# Side-chain recognition between a minibinder and a Pseudomonas DUF3077 protein

Target, a DUF3077 domain-containing protein from Pseudomonas (possibly a single domain of it): MHTSDSPPITTAQGVVFHCTGDAHQQRALFCVVDGVPIGDALSSISDLLAPARAAVYAAAMGEQVLAGDSAWLVHHSLDSAKAVVDALIGTLNPP

Starting minibinder, 63 residues: MAEEFFMGILNSFEKLEQIMKKKGLLEKYKDILISLLDSHDFIASVAGVNISEEVEKFKNKVQ

A model of the two together, with the target as the first chain:
Amino acid sequence: MHTSDSPPITTAQGVVFHCTGDAHQQRALFCVVDGVPIGDALSSISDLLAPARAAVYAAAMGEQVLAGDSAWLVHHSLDSAKAVVDALIGTLNPP
Amino acid sequence: MAEEFFMGILNSFEKLEQIMKKKGLLEKYKDILISLLDSHDFIASVAGVNISEEVEKFKNKVQ
């Protein structure tokens, strides 16, 4: 249809993550900023996953324990990365 | 642990790949996409979640 004439892929508005409060409230604390170009967004995902992978690797090698705060940080990095990917997907299906 | 969590992230990467392919952007970004998939697979595997078969299928489609 109009794929060849589409604007560059950027992050869409309204993608939120990091639920807070009770399960009943299900409020999200963070939101992906809209308008970030796909190249910058992918680089940011890589920056989020690199330290998460390093922490996980240290645990696999027996150098650290992946528990508590460190496991939570890995989870947060993954949650953030997914939100960025979803925001890029959302640009191609605008409201 | 949460297989659904790790599979959900993989599914989002797959949707993004399909969109990039349609836009003619896959070749430009495929190397970073593969690198992200490898990192995700490794993190999942250490967490006890096996998504490696699905990751390998996806990487084959990207290359």
């Amino acid at each position: 249809m109009h794929t060849s004439d589409s604007p560059p892929i950027t992050t869409a508005q309204g993608v939120v993550f990091h639920c807070t409060g009770d399960a009943h409230q299900q409020r999200a604390l963070f939101c992906v900023v809209d308008g970030v170009p796909i190249g910058d967004a992918l680089s940011s995902i890589s920056d989020l996953l690199a330290p998460a992978r390093a922490a996980v690797y240290a645990a696999a090698m027996g150098e650290q324990v992946l528990a508590g705060d460190s496991a939570w940080l890995v989870h947060h990095s993954l949650d953030s990365a997914k939100a960025v990917v979803d925001a890029l997907i959302g640009t191609l299906n605008p409201p | 642990m949460a297989e659904e969590f790790f599979m959900g992230i993989l599914n989002s990467f797959e949707k993004l790949e399909q969109i990039m392919k349609k836009k003619g952007l896959l070749e430009k970004y495929k190397d970073i996409l593969i690198s992200l998939l490898d990192s995700h697979d490794f993190i999942a595997s250490v967490a006890g979640v096996n998504i490696s078969e699905e990751v390998e299928k996806f990487k084959n489609k990207v290359q």

The site was mostly helical. The target offered a nonpolar surface that included L42, L49, V56, L78, V85 and I89, with polar groups at S46, R53, K82 and D86. The binder's first helix lay mainly along target residues H75 to L92, and its second along I38 to A60.

All structures and binding effects described here came from calculation rather than experiment. Each mutant was made from the running best, initially the starting design, and compared with it.

## 1. I19→F

The swap I19→F, in the binder's first helix, was predicted to be neutral and was not kept. Isoleucine had rested against target I89 and L92. The ring retained L92 but exchanged I89 for target I9, while binder K23 lost its contact with L92. One set of nonpolar contacts apparently replaced another of similar value.

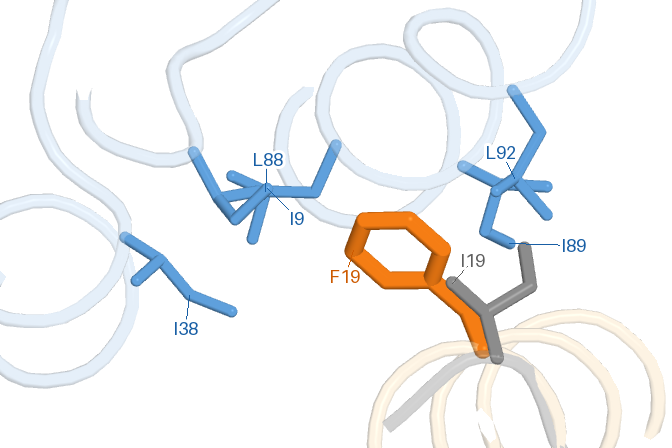
Binder I19→F, with the old side chain in gray, the new one in orange, and target I9, I38, L88, I89 and L92 in blue. Throughout, dashed lines are the polar contacts of just the one model drawn; a bond that most other predictions lack is treated as absent in the text.

## 2. I43→F

In the second helix, I43→F was computed to be strongly unfavorable. Isoleucine had fitted among target A52, R53, V56 and L78, and phenylalanine reached L49 and V74 as well. Elsewhere, however, binder I9, S12 and V46 came away from target L78, V85 and A60, respectively. The ring was probably too bulky for this space, gaining local contacts at the expense of the wider fit.

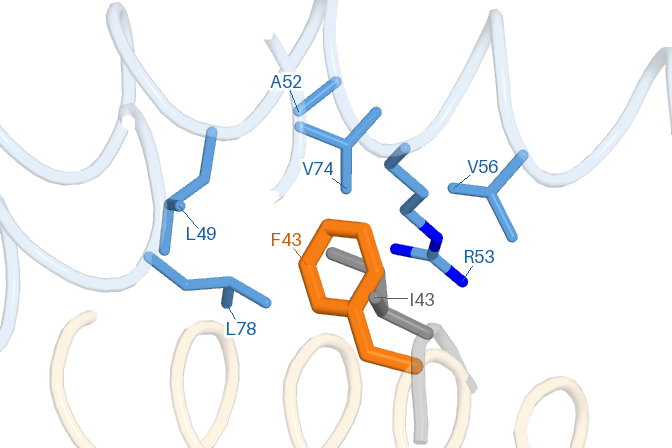
Binder I43→F among target L49, A52, R53, V56, V74 and L78.

## 3. G8→N and S39→W

With G8→N in the first helix and S39→W in the second, the modelled interaction got weaker. Binder position 8 only grazed target K82, before and after. Tryptophan spread over target S46, L49, A50 and R53 but gave up the serine's hydrogen bond to R53. Binder I19 also gained target I9, and K23 lost target L92. Depriving the arginine of a polar partner may have been costly, although the two swaps were not tested separately.

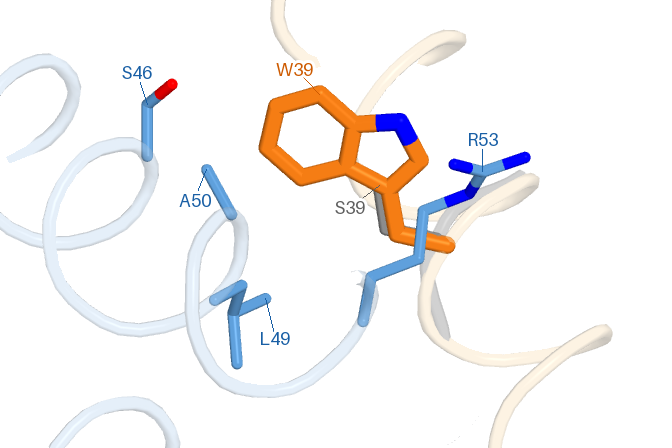
Binder S39→W beside target S46, L49, A50 and R53.

## 4. S12→V and F42→L

The calculation disfavored the pairing of S12→V in the first helix with F42→L in the second. Serine had hydrogen-bonded to target K82 and D86, whereas valine, lacking a hydroxyl, simply lay against K82 and V85. Leucine kept the phenylalanine's target partners, R53, V56 and Y57. Binder K23 and V46 lost target L92 and A60, respectively. The missing hydrogen bonds offered a plausible explanation, but the smaller side chain at position 42 could also have contributed.

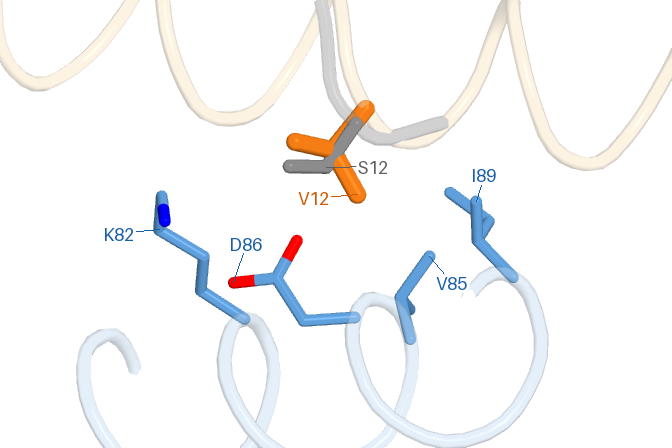
Binder S12→V with target K82, V85, D86 and I89.

## 5. E14→D and I32→V

Combining E14→D in the first helix with I32→V in the second had little predicted effect, and neither swap was retained. Binder position 14 made no persistent contact with the target as either acid. At position 32, valine only brushed target L42, against which isoleucine had packed. Both positions seemed to tolerate a slightly shorter side chain of the same character.

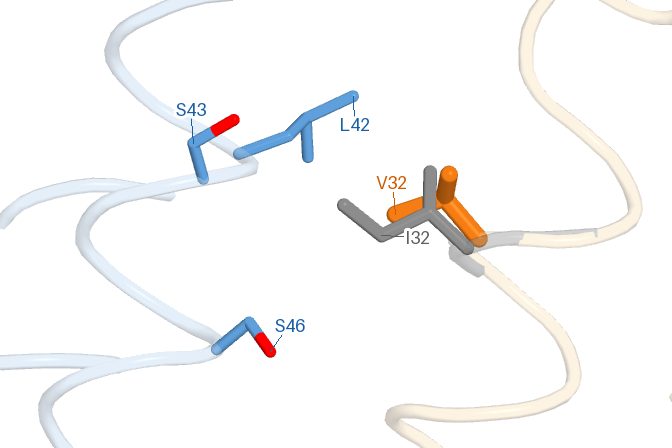
Binder I32→V near target L42, S43 and S46.

## 6. S39→Q

The second-helix swap S39→Q was computed to be neutral, leaving the running best unchanged. The serine's hydrogen bond to target R53 disappeared, but glutamine bonded to the backbone of target A50 and lay along L49 and R53. The new contacts may have roughly repaid the loss of the old one.

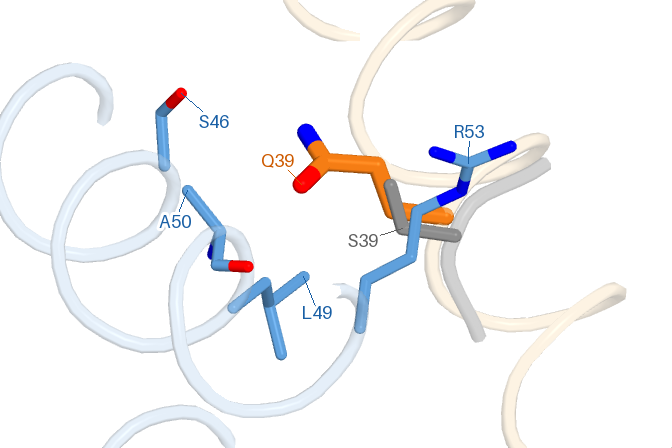
Binder S39→Q with target S46, L49, A50 and R53.

## 7. Y29→D

For Y29→D, in the second helix, the predicted effect was negative. Tyrosine had covered target I38, G39 and L42, of which aspartate reached only L42. Farther along the helix, binder V46 lost target A60. A short, charged side chain was probably a poor substitute for a broad ring on this nonpolar patch.

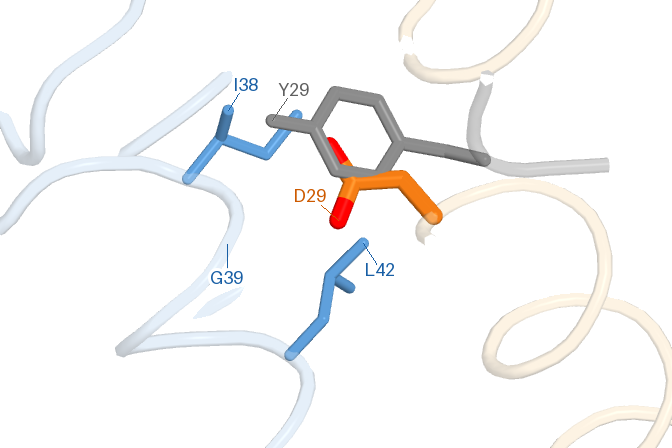
Binder Y29→D beside target I38, G39 and L42.

## 8. S12→D and I43→D

The mutant carrying S12→D in the first helix and I43→D in the second was predicted to be severely deleterious. It could not be placed reliably on the target, so its contacts were unknown. Previously, serine had bonded to target K82 and D86, and isoleucine had nestled among A52, R53, V56 and L78. Burying a carboxylate at position 43 would carry a high cost in lost hydration, while one at position 12 might repel target D86. Either or both could have been responsible.

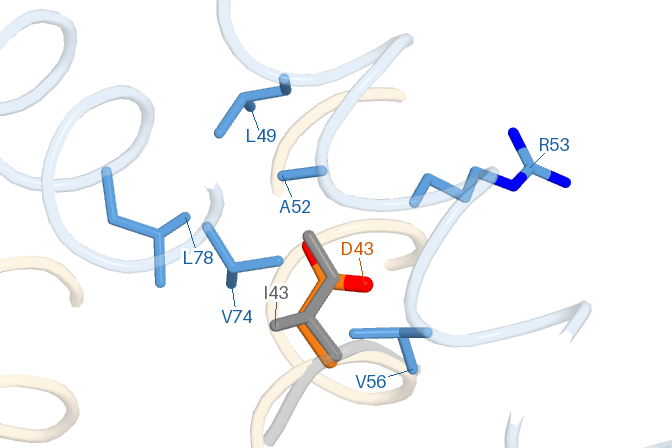
Binder I43→D with target L49, A52, R53, V56, V74 and L78.

## 9. L25→M

At the start of the second helix, L25→M left the modelled interaction about the same and was not adopted. Leucine and methionine both leaned on I9 in a target loop, suggesting that either nonpolar chain could serve there.

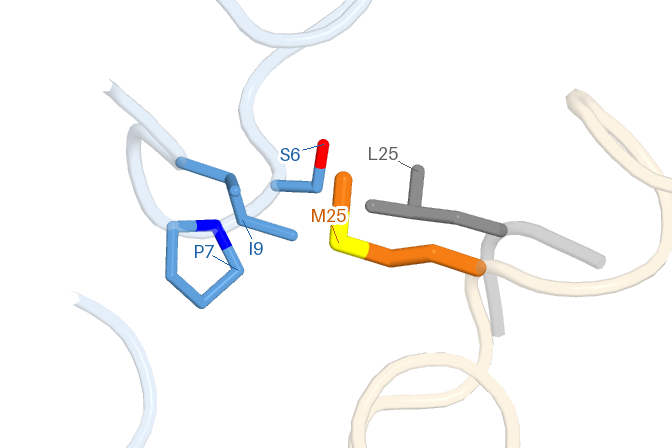
Binder L25→M near target S6, P7 and I9.

## 10. I32→V

Made alone, I32→V was predicted to be neutral, and the running best kept its isoleucine. In this model valine preserved the second helix's contact with target L42, which had been marginal in mutant 5. The similar outcomes suggested that the closeness of this contact mattered little.

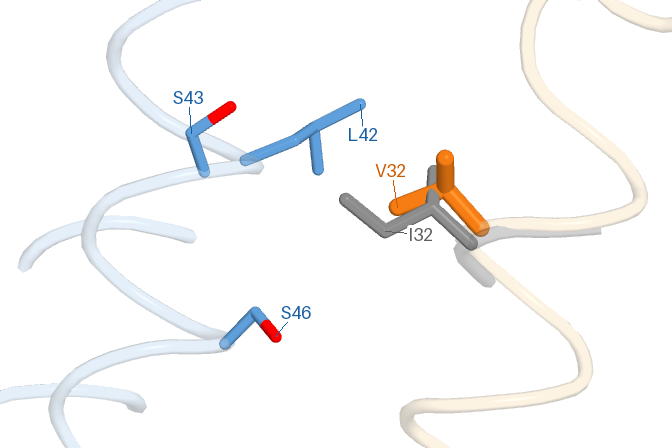
Binder I32→V alongside target L42, S43 and S46.

## 11. L16→S

The first-helix swap L16→S was heavily disfavored by the calculation. Leucine had sat in a hydrophobic cluster with target V85, L88 and I89, and the serine mutant yielded no dependable bound arrangement. A small polar side chain would leave that surface poorly covered, so the leucine was probably one of the anchors of the interface.

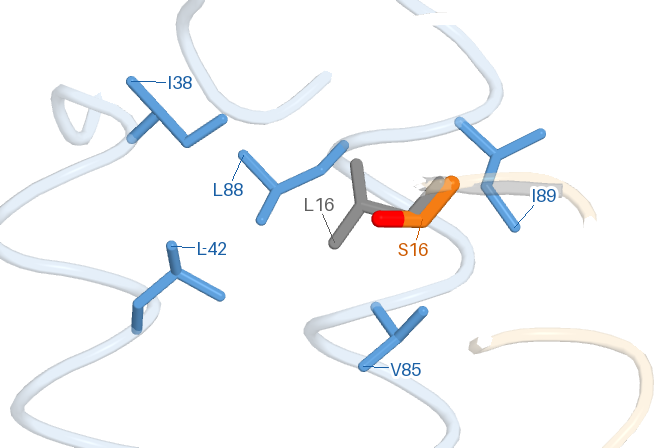
Binder L16→S among target I38, L42, V85, L88 and I89.

## 12. F5→R

Near the start of the first helix, F5→R was computed to be unfavorable. Phenylalanine had contacted target H75 and L78. Arginine kept H75 and formed a salt bridge with target D79, but no longer covered L78. The ion pair, which had to compete with water, apparently did not make up for the lost nonpolar packing.

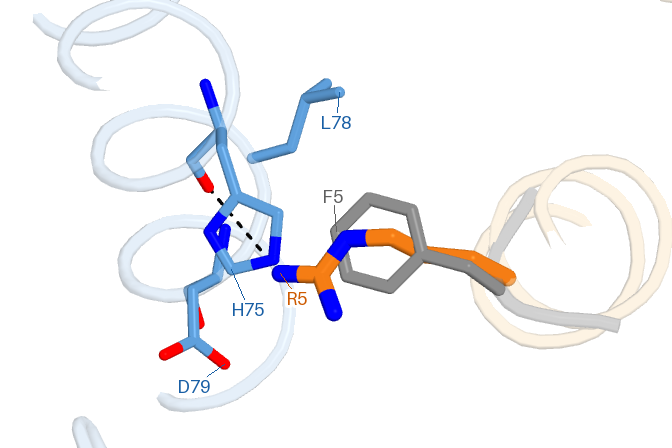
Binder F5→R with target H75, L78 and D79.

## 13. L36→Q

The swap L36→Q, in the second helix, was predicted to be beneficial, and this mutant became the running best. Leucine had rested on target I45 and S46. Glutamine packed against I45 and L49 while hydrogen-bonding to target S46 and the backbone of L42. Binder S39 lost its hydrogen bond to target R53. The net gain probably arose because the amide satisfied polar groups that leucine could not, while its carbon chain maintained the packing.

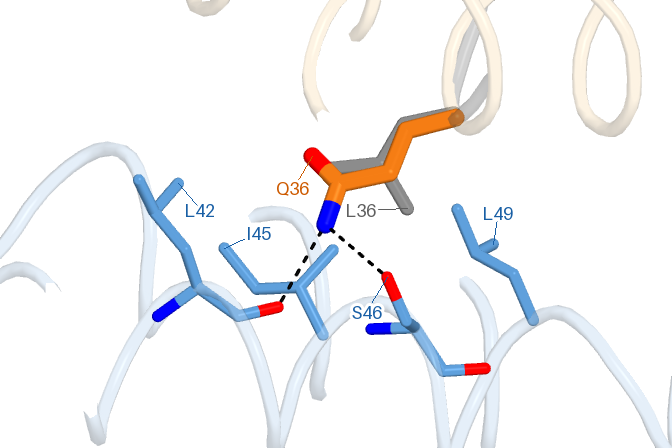
Binder L36→Q among target L42, I45, S46 and L49.

## 14. S39→D

With S39→D, one helical turn beyond binder Q36, the modelled interaction got stronger, and the swap was carried forward. In the running best, serine had been left only skimming target L49 and R53. Aspartate lay against R53 and formed a salt bridge with it, although binder Y29 lost target G39. Charge complementarity was the likely benefit. Neither tryptophan nor glutamine had offered it, though both were tried before Q36 was present.

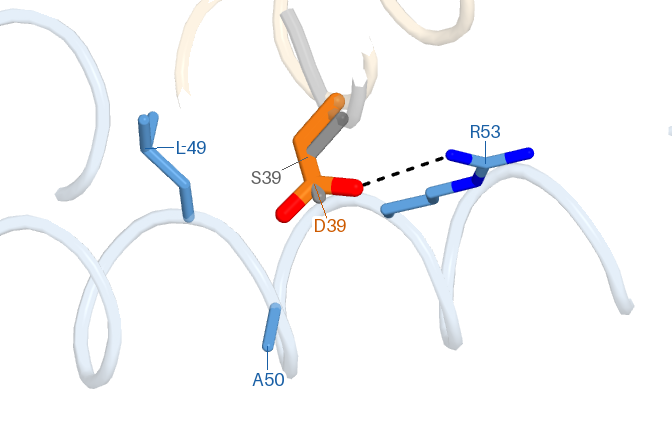
Binder S39→D beside target L49, A50 and R53.

## 15. I19→A and V46→G

Together, I19→A in the first helix and V46→G in the second had a positive predicted effect, and both entered the running best. Isoleucine had touched target I89, L92 and N93, whereas alanine kept only L92. Valine had contacted target V56 and A60, whereas glycine scarcely reached V56.

Elsewhere, binder M20 gained target L42, D39 gained target L49, and the packing of S12 shifted from target V85 to K82. The local losses did not explain the gain. Smaller side chains may have let the helices settle differently, but neither swap could be credited alone.

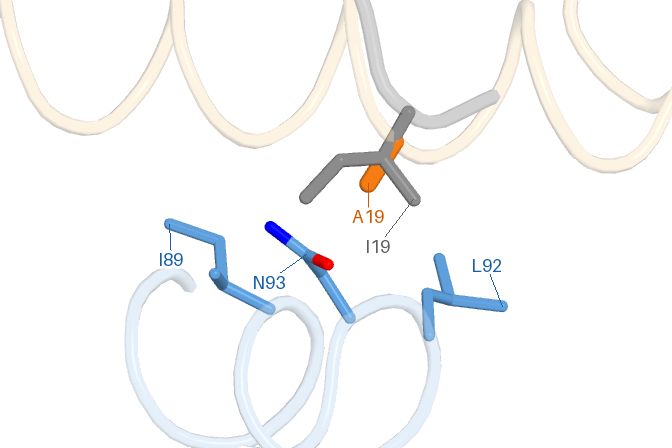
Binder I19→A near target I89, L92 and N93.

## 16. G8→T

In the first helix, G8→T was neither favored nor disfavored by the calculation, and glycine stayed. Threonine packed against target K82, which glycine had hardly reached. However, binder S12 lost its hydrogen bond to that lysine, and D39 lost its packing against target R53. These changes may have cancelled out.

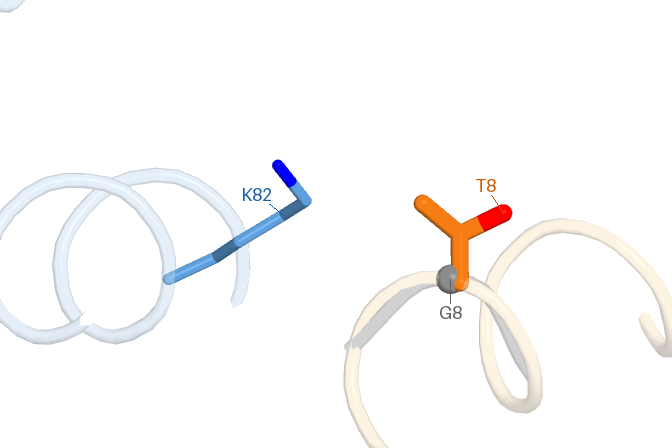
Binder G8→T beside target K82.

## 17. F5→M

The first-helix swap F5→M made no appreciable difference to predicted binding and was not kept. Methionine contacted target H75 and L78, as phenylalanine had. Taken with the arginine mutant, this suggested that position 5 needed to give L78 nonpolar cover but did not need an aromatic ring.

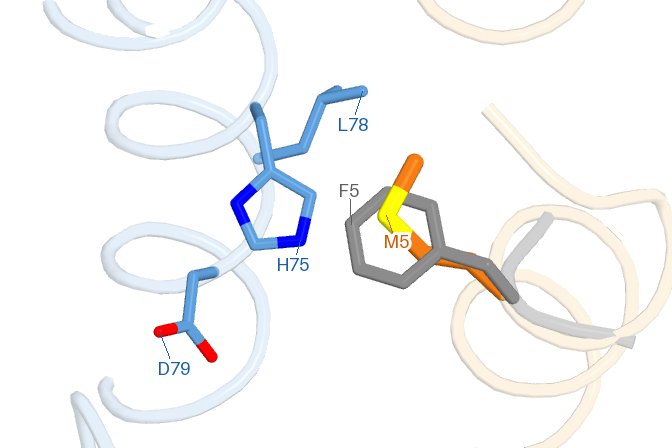
Binder F5→M with target H75, L78 and D79.

## The overall best and the target's preferences

The best design carried I19→A, L36→Q, S39→D and V46→G. It was computed to be far more favorable than the start, and its interface was predicted with confidence.

Its sequence: MAEEFFMGILNSFEKLEQAMKKKGLLEKYKDILISQLDDHDFIASGAGVNISEEVEKFKNKVQ

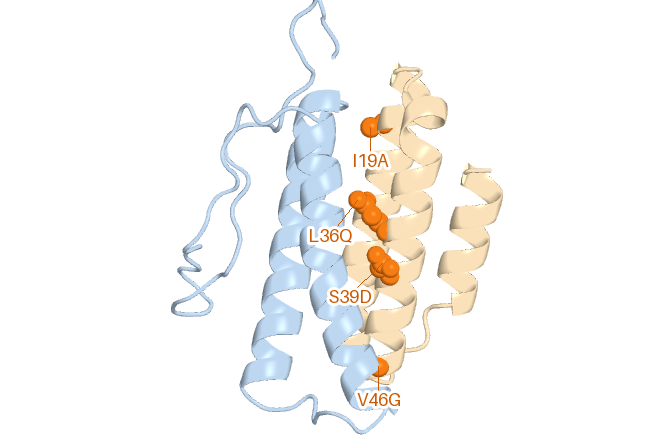
The whole final complex, with the target in pale blue, the binder in pale orange, and the side chains that differ from the start as orange spheres.

The predictions favored a hydrophobic core of well-fitted side chains, notably binder L16 against target V85, L88 and I89, and binder I43 against target L49, A52, R53 and L78. They also favored phenylalanine or methionine at binder position 5 over target L78, and tyrosine at 29 over target I38 and L42.

Polar residues were favored where they met specific partners: glutamine at binder position 36 for target S46 and the L42 backbone, and aspartate at 39 for target R53. Serine at 12 appeared to suit target K82 and D86, although it was never changed alone. Binder positions 8, 14, 25 and 32 tolerated modest swaps, and small residues at 19 and 46 were favored as a pair.

The calculations argued against an aromatic ring, and probably a charge, at binder position 43, against a small polar residue at 16, and against replacing the rings at 5 and 29 with charged side chains. Extra contacts alone did not ensure stronger predicted binding, particularly when they disturbed the fit elsewhere.